# Mutating a nanobody against an HPt domain protein

The target was an HPt (histidine phosphotransfer) domain-containing protein from Candidatus Marinimicrobia. The sequence used may represent a single domain of it.

Target sequence: MTEDYLNDPEFIIIRREYLDDLRAKAPENLASAQAGNFEPVRTFGHNLKGNGTSFGFQRISELGADIEKAAIEGAQDILLDRLPKLIEFLGEVTL

The site lay mostly on helices and mixed hydrophobic, polar and acidic side chains. The binder was a nanobody (VHH) of 126 residues.

Starting sequence: QVQLVESGGGPVEAGGSLRLSCAASGRNLSRYAIAWFRQAPGKEREFLSVLIVIAGWPSIADSVKGRFTMSRDPAKITVYLQMNGLKPEDTAVYYCAAIDLRRWLGYDDADGYDDWGQGTQVTVSS

Residues are numbered sequentially along each chain, not by an antibody scheme. All three binding loops met the target at the outset. CDR1 reached target E10 and I14, while CDR2 lay against target Y5, D8 and S54. CDR3 spanned two stretches of the target, one bearing F11, I14 and E17 and the other H46, G50, N51 and F55.

Every structure and outcome described here was computed, not measured. Each variant was made from the best design so far, called the reference, and compared with it. Mutations always refer to the binder.

## 1. L105K

L105K: no real change in predicted binding. In CDR3, L105 had made a backbone hydrogen bond to target N51, whereas lysine only grazed target N47 and N51. The leucine side chain probably contributed little, although the contacts did not explain why the hydrogen bond could be spared. Leucine was retained.

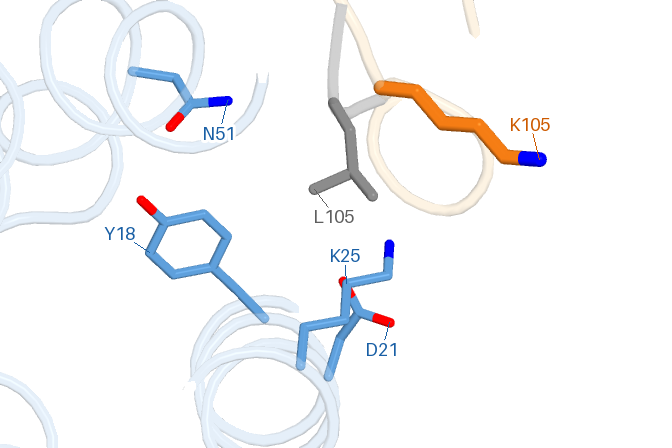
L105K beside target Y18, D21, K25 and N51, with the old side chain in gray, the new one in orange and target residues in blue. Only one of the repeated predictions is pictured each time, with dashes for its possible hydrogen bonds; the text follows the consensus of the predictions, so the two can differ.

## 2. L101P

For L101P, predicted binding to the target was lower. This CDR3 leucine had rested against target F11 and I14, while proline met I14 and F55. CDR2 also adjusted: binder I52 gained target F11 and F55, and binder A55 exchanged target Y5 for F11. Proline restricts the backbone and may have distorted the loop at a cost that the new contacts could not repay. The mutation was discarded.

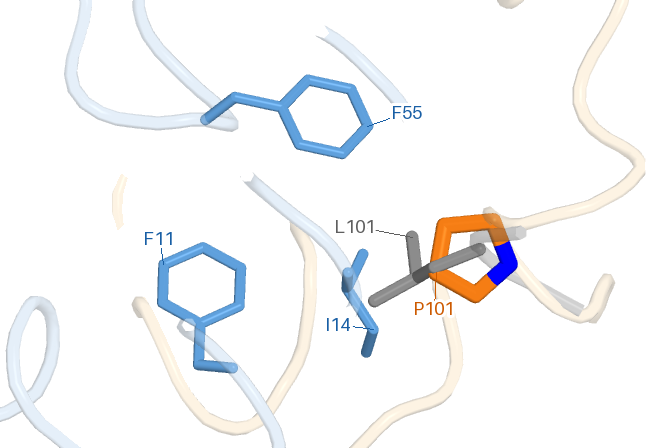
L101P with target F11, I14 and F55.

## 3. D108L

Predicted binding by the D108L variant trailed that of the reference. D108, in CDR3, had lain against target H46 and formed a hydrogen bond with it. Leucine is similarly branched, but its side chain cannot make such a bond. The variant could not be placed reliably on the target, so this explanation remained tentative. Aspartate stayed.

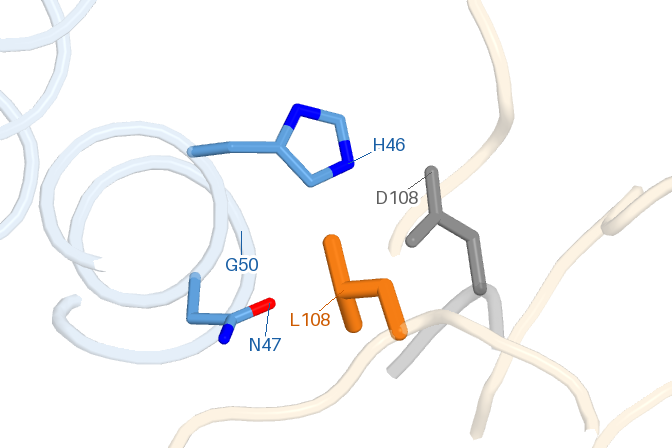
D108L with target H46, N47 and G50.

## 4. D108Y

D108Y: a worse binder, by prediction. Tyrosine can form hydrogen bonds, but its hydroxyl is uncharged and lies much farther from the backbone than the carboxylate of aspartate. The modelled binding geometry was again uncertain. Together, the two replacements suggested that a short, acidic side chain suited target H46, and D108 was kept.

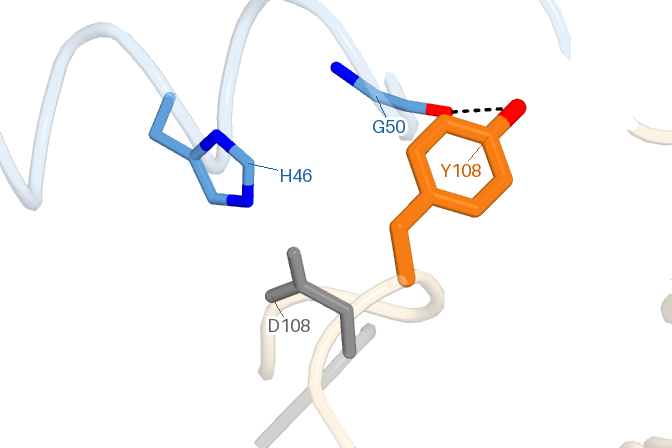
D108Y with target H46 and G50.

## 5. R31Y

For R31Y, predicted binding held about steady. In CDR1, arginine had formed a salt bridge with target E10 and touched I14. Tyrosine instead made a hydrogen bond to target D8 and lay against D8, E10, F11 and I14. The broader contact apparently compensated for the lost charge pair without exceeding it, and the reference was unchanged.

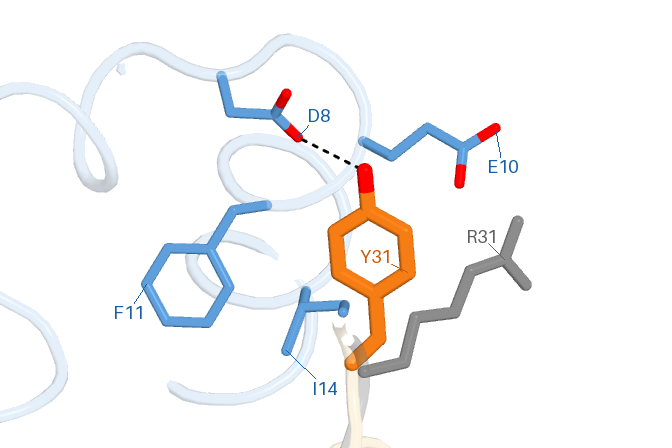
R31Y with target D8, E10, F11 and I14.

## 6. A55S

Predicted binding by the A55S variant surpassed that of the reference. Both alanine and serine at this CDR2 position rested on target Y5. The new contact arose in CDR3, where binder W104 reached target S54. Serine adds a hydroxyl with little bulk, which may have suited a partly exposed position or subtly altered how the loops settled. This variant became the reference.

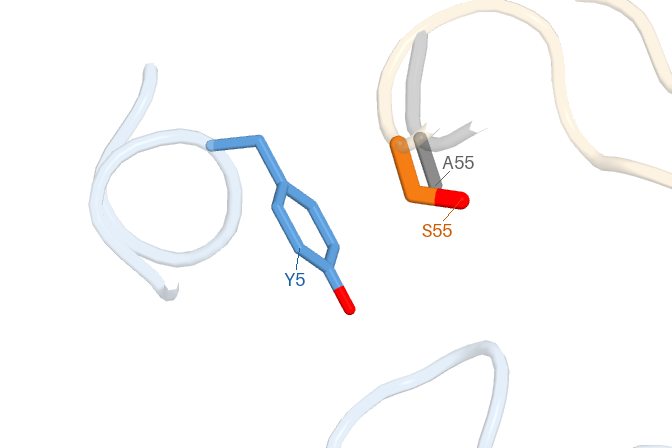
A55S with target Y5.

## 7. G106A

G106A: a better predicted binder. This CDR3 residue only brushed target N47 before and after, so the contacts did not account for the gain. Glycine allows many backbone conformations, and adding a methyl group may have steadied the loop in its bound shape. The reference now carried A55S+G106A.

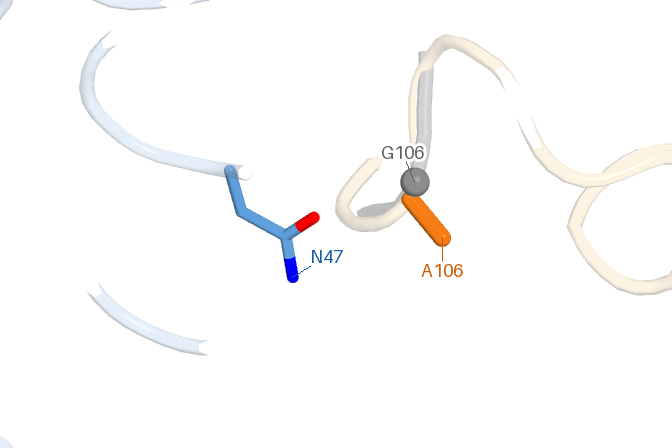
G106A with target N47.

## 8. I52Y

For I52Y, predicted binding was much lower. In the reference, this CDR2 isoleucine fitted against target F11 and S54. Tyrosine kept the contact with target S54 and added a hydrogen bond to it, but lost F11, and the nanobody shifted. Binder W104 moved from target N51 and S54 to I14, E17 and Y18, while binder Y107 left target H46. The ring was probably too large for the space, and the mutation was rejected.

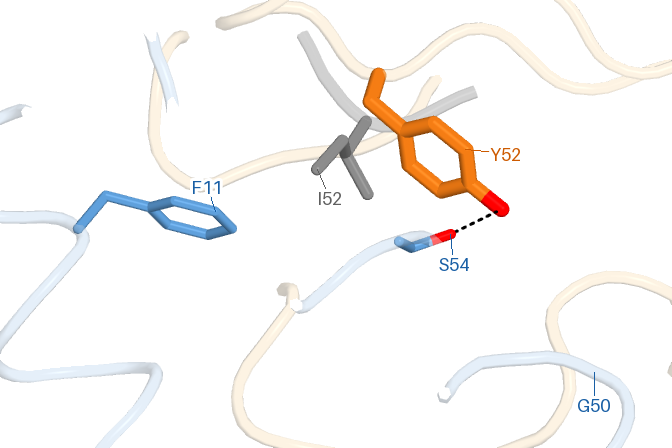
I52Y with target F11, G50 and S54.

## 9. S55A

Predicted binding by the S55A variant fell below that of the reference. This mutation restored the original CDR2 alanine while leaving A106 in place. Both side chains touched target Y5, so the contacts offered no explanation. The reversal did show that serine was favored with either glycine or alanine at binder position 106, and S55 was retained.

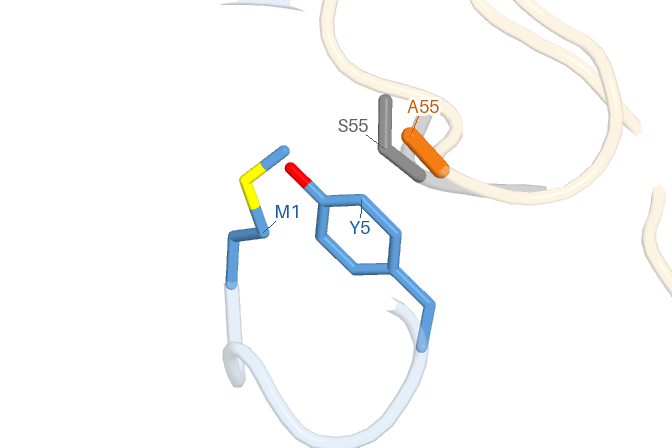
S55A with target M1 and Y5.

## 10. I54N

I54N: a weaker binder in the prediction. I54, in CDR2, had covered target Y5, D8 and F11, whereas asparagine offered only a hydrogen bond to D8. The nanobody changed position, bringing its W57 onto target Y5 and its W104 onto target I14 and E17. Meanwhile, binder R31, L101 and W104 parted from target I14, F11 and N51, respectively. A polar bond seemed a poor exchange for hydrophobic contact with the aromatic rings, and isoleucine stayed.

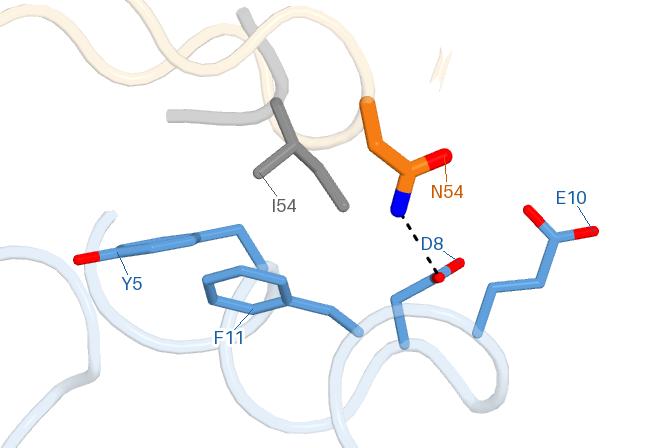
I54N with target Y5, D8, E10 and F11.

## 11. L105F

For L105F, predicted binding dropped sharply. Phenylalanine settled against target G50, and the backbone hydrogen bond from this CDR3 position to target N51 disappeared. The binder was displaced, separating its R31 from target I14, its I54 from target Y5 and its W104 from target N51. Flexible lysine had been tolerated without that hydrogen bond, so the bulky, rigid ring was the likelier cause. The mutation was not kept.

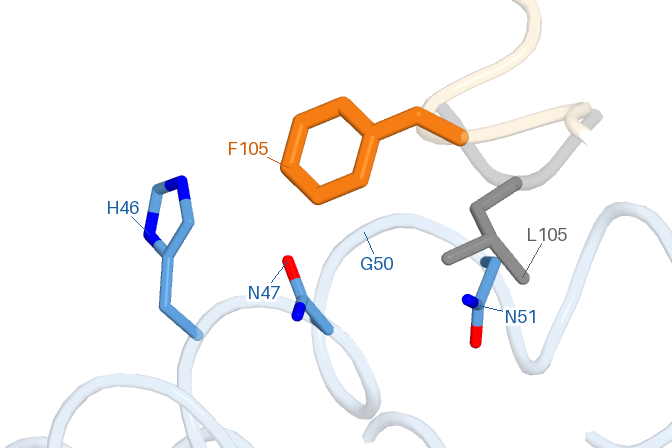
L105F with target H46, N47, G50 and N51, the old binder superimposed on the new pose.

## 12. A106L

Predicted binding by the A106L variant lagged behind that of the reference. Leucine, like alanine, made only glancing contact with target N47. Elsewhere in CDR3, L101 lost target F11 and L105 lost its backbone hydrogen bond to target N51. Alanine had now outperformed both glycine and leucine, suggesting that a methyl group supported the loop while a larger group disturbed it. A106 remained.

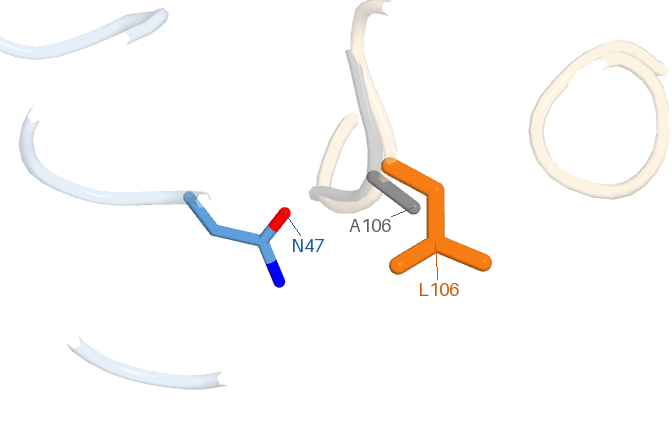
A106L with target N47.

## 13. I52W

I52W: a far worse predicted binder. Tryptophan at this CDR2 position kept target S54 but lost F11. As with tyrosine, binder W104 left target N51 and S54 for I14, E17 and Y18, and here binder R31 also lost target I14. Similar results from two aromatic residues strengthened the inference that this position had little spare room. Isoleucine was retained.

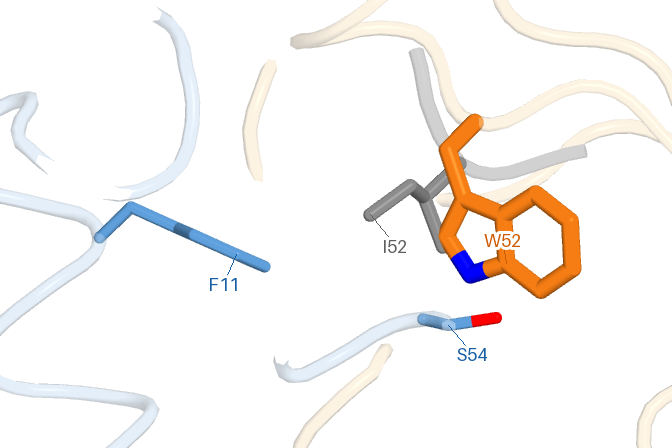
I52W with target F11 and S54.

## 14. I54L

For I54L, computed binding to the target was lower. Leucine preserved this CDR2 residue's contact with target F11 but gave up Y5 and D8. Leucine and isoleucine are equal in size and similarly hydrophobic, but isoleucine branches closer to the backbone. Shape therefore appeared to matter as well as hydrophobicity, and the reference stood.

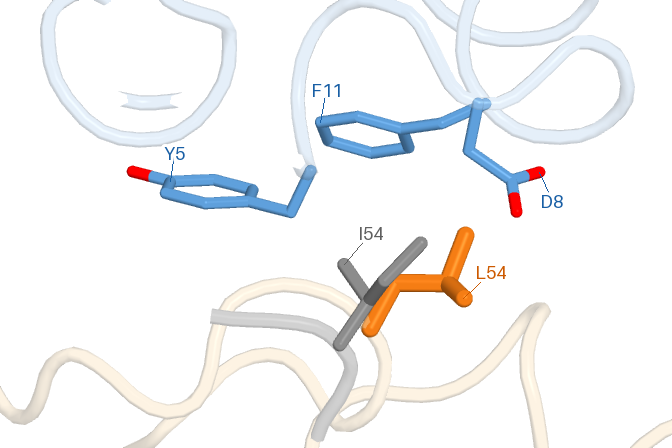
I54L with target Y5, D8 and F11.

## 15. R102S

Predicted binding by the R102S variant fell far short of that of the reference. In CDR3, arginine had lain along target I14 and E17 and formed a salt bridge with E17. Serine scarcely reached that glutamate, and neighboring binder L101 lost target F11. Both length and positive charge probably mattered, although this mutation removed them together and could not distinguish them. R102 was kept.

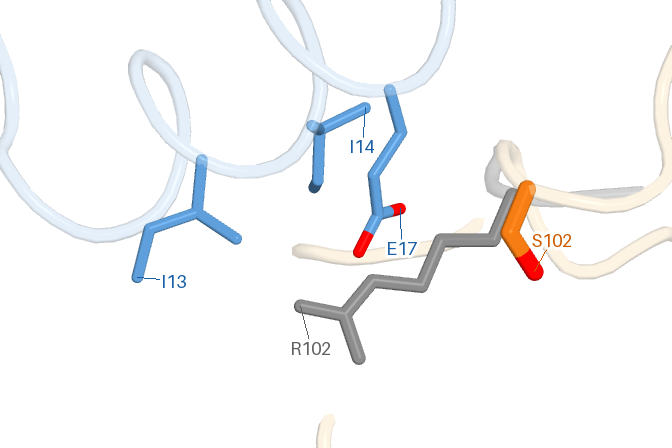
R102S with target I13, I14 and E17.

## 16. I54H

I54H: a much poorer binder, by prediction. Histidine touched target Y5 but not D8 or F11, and binder L101 also lost target F11. The flat, polar ring presumably could not fill the space as isoleucine did. None of the three replacements at this CDR2 position had reached both target aromatic rings, and I54 again stayed.

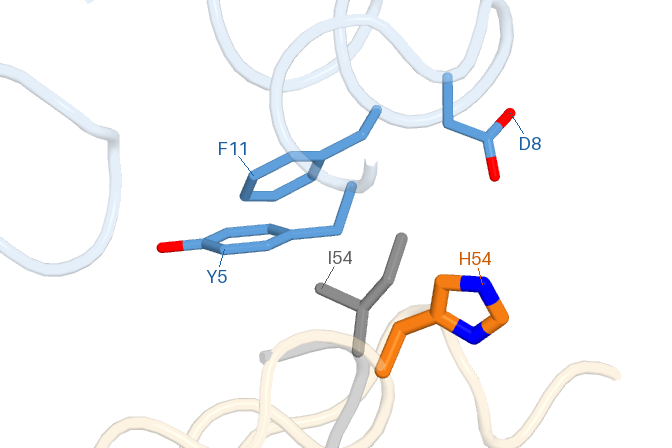
I54H with target Y5, D8 and F11.

## 17. W104F

For W104F, predicted binding to the target was much higher. In CDR3, tryptophan had rested on target N51, S54 and F55. Phenylalanine kept target F55, reached E17, Y18 and D21, and made a backbone hydrogen bond to N51. Nearby, binder A106 gained contact with target H46 and a backbone hydrogen bond to N47, while binder Y107 traded target H46 for N51.

The smaller ring may have fitted between the two helical stretches, letting the loop backbone approach the target asparagines. This apparently outweighed the separation of binder I52 and L101 from target F11. W104F joined the reference.

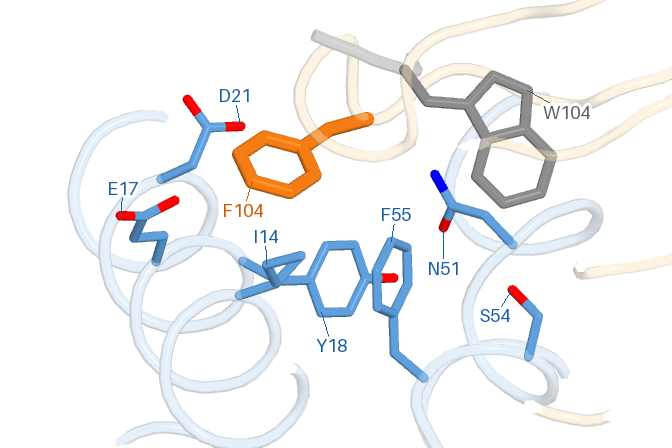
W104F with target I14, E17, Y18, D21, N51, S54 and F55.

## 18. S55P

Predicted binding by the S55P variant trailed that of the reference by a wide margin. Proline still touched target Y5, but the surrounding CDR2 contacts changed. Binder I52 gained target F11 and binder W57 gained target T2 and Y5, whereas binder I54 lost target Y5 and F11. In CDR1, R31 lost target I14. The constrained backbone of proline probably pulled I54 away from its aromatic partners, and serine was retained.

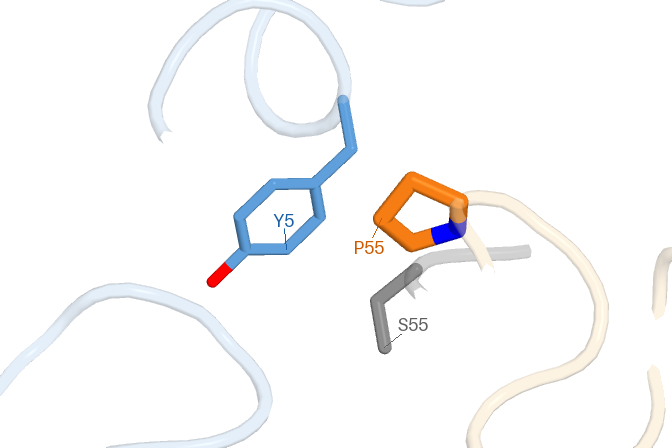
S55P with target Y5.

## The final design

The best design overall was A55S+W104F+G106A. It was predicted to bind far better than the starting nanobody, and its interface was modelled with confidence.

Final sequence: QVQLVESGGGPVEAGGSLRLSCAASGRNLSRYAIAWFRQAPGKEREFLSVLIVISGWPSIADSVKGRFTMSRDPAKITVYLQMNGLKPEDTAVYYCAAIDLRRFLAYDDADGYDDWGQGTQVTVSS

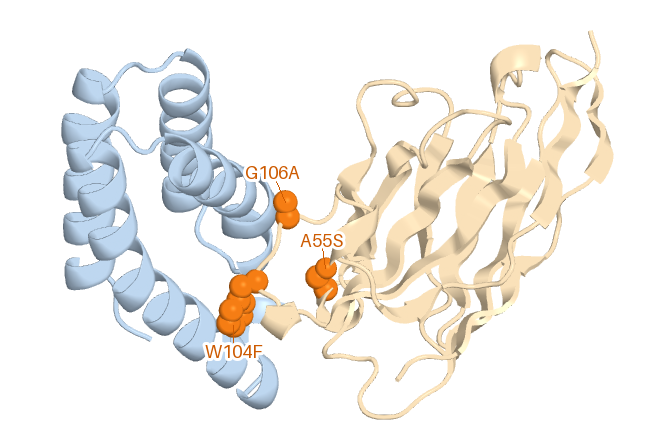
The whole final complex, with the target in pale blue, the binder in pale orange and the side chains changed by A55S+W104F+G106A as orange spheres.

## What the target wants from a binder

The predictions favored a CDR3 that fitted closely across the helices. Its largest gain came from phenylalanine at position 104, against target E17, Y18, D21 and F55, with the backbone of binder residues 104 to 106 hydrogen-bonded to target N51 and N47. Alanine was preferred at 106, and either leucine or lysine served at 105. On either side, the predictions favored a long, positive R102 for target E17 and a short, acidic D108 for target H46, the latter on less certain structural evidence. Binder L101 met target F55, and binder Y107, which was never varied, hydrogen-bonded to target S54.

In CDR2, the preferred residues were isoleucine at 52 beside target S54, isoleucine at 54 across target Y5, D8 and F11, and serine at 55 against target Y5. CDR1 position 31 accepted arginine or tyrosine.

The predictions disfavored aromatic rings at binder positions 52 and 105, proline at 55 and 101, polar or differently branched residues at 54, a bulky residue at 106, and the tested uncharged replacements at 102 and 108. A new contact or hydrogen bond was often not enough: predicted binding seemed to depend more on whether a side chain let the surrounding loops sit well on the target.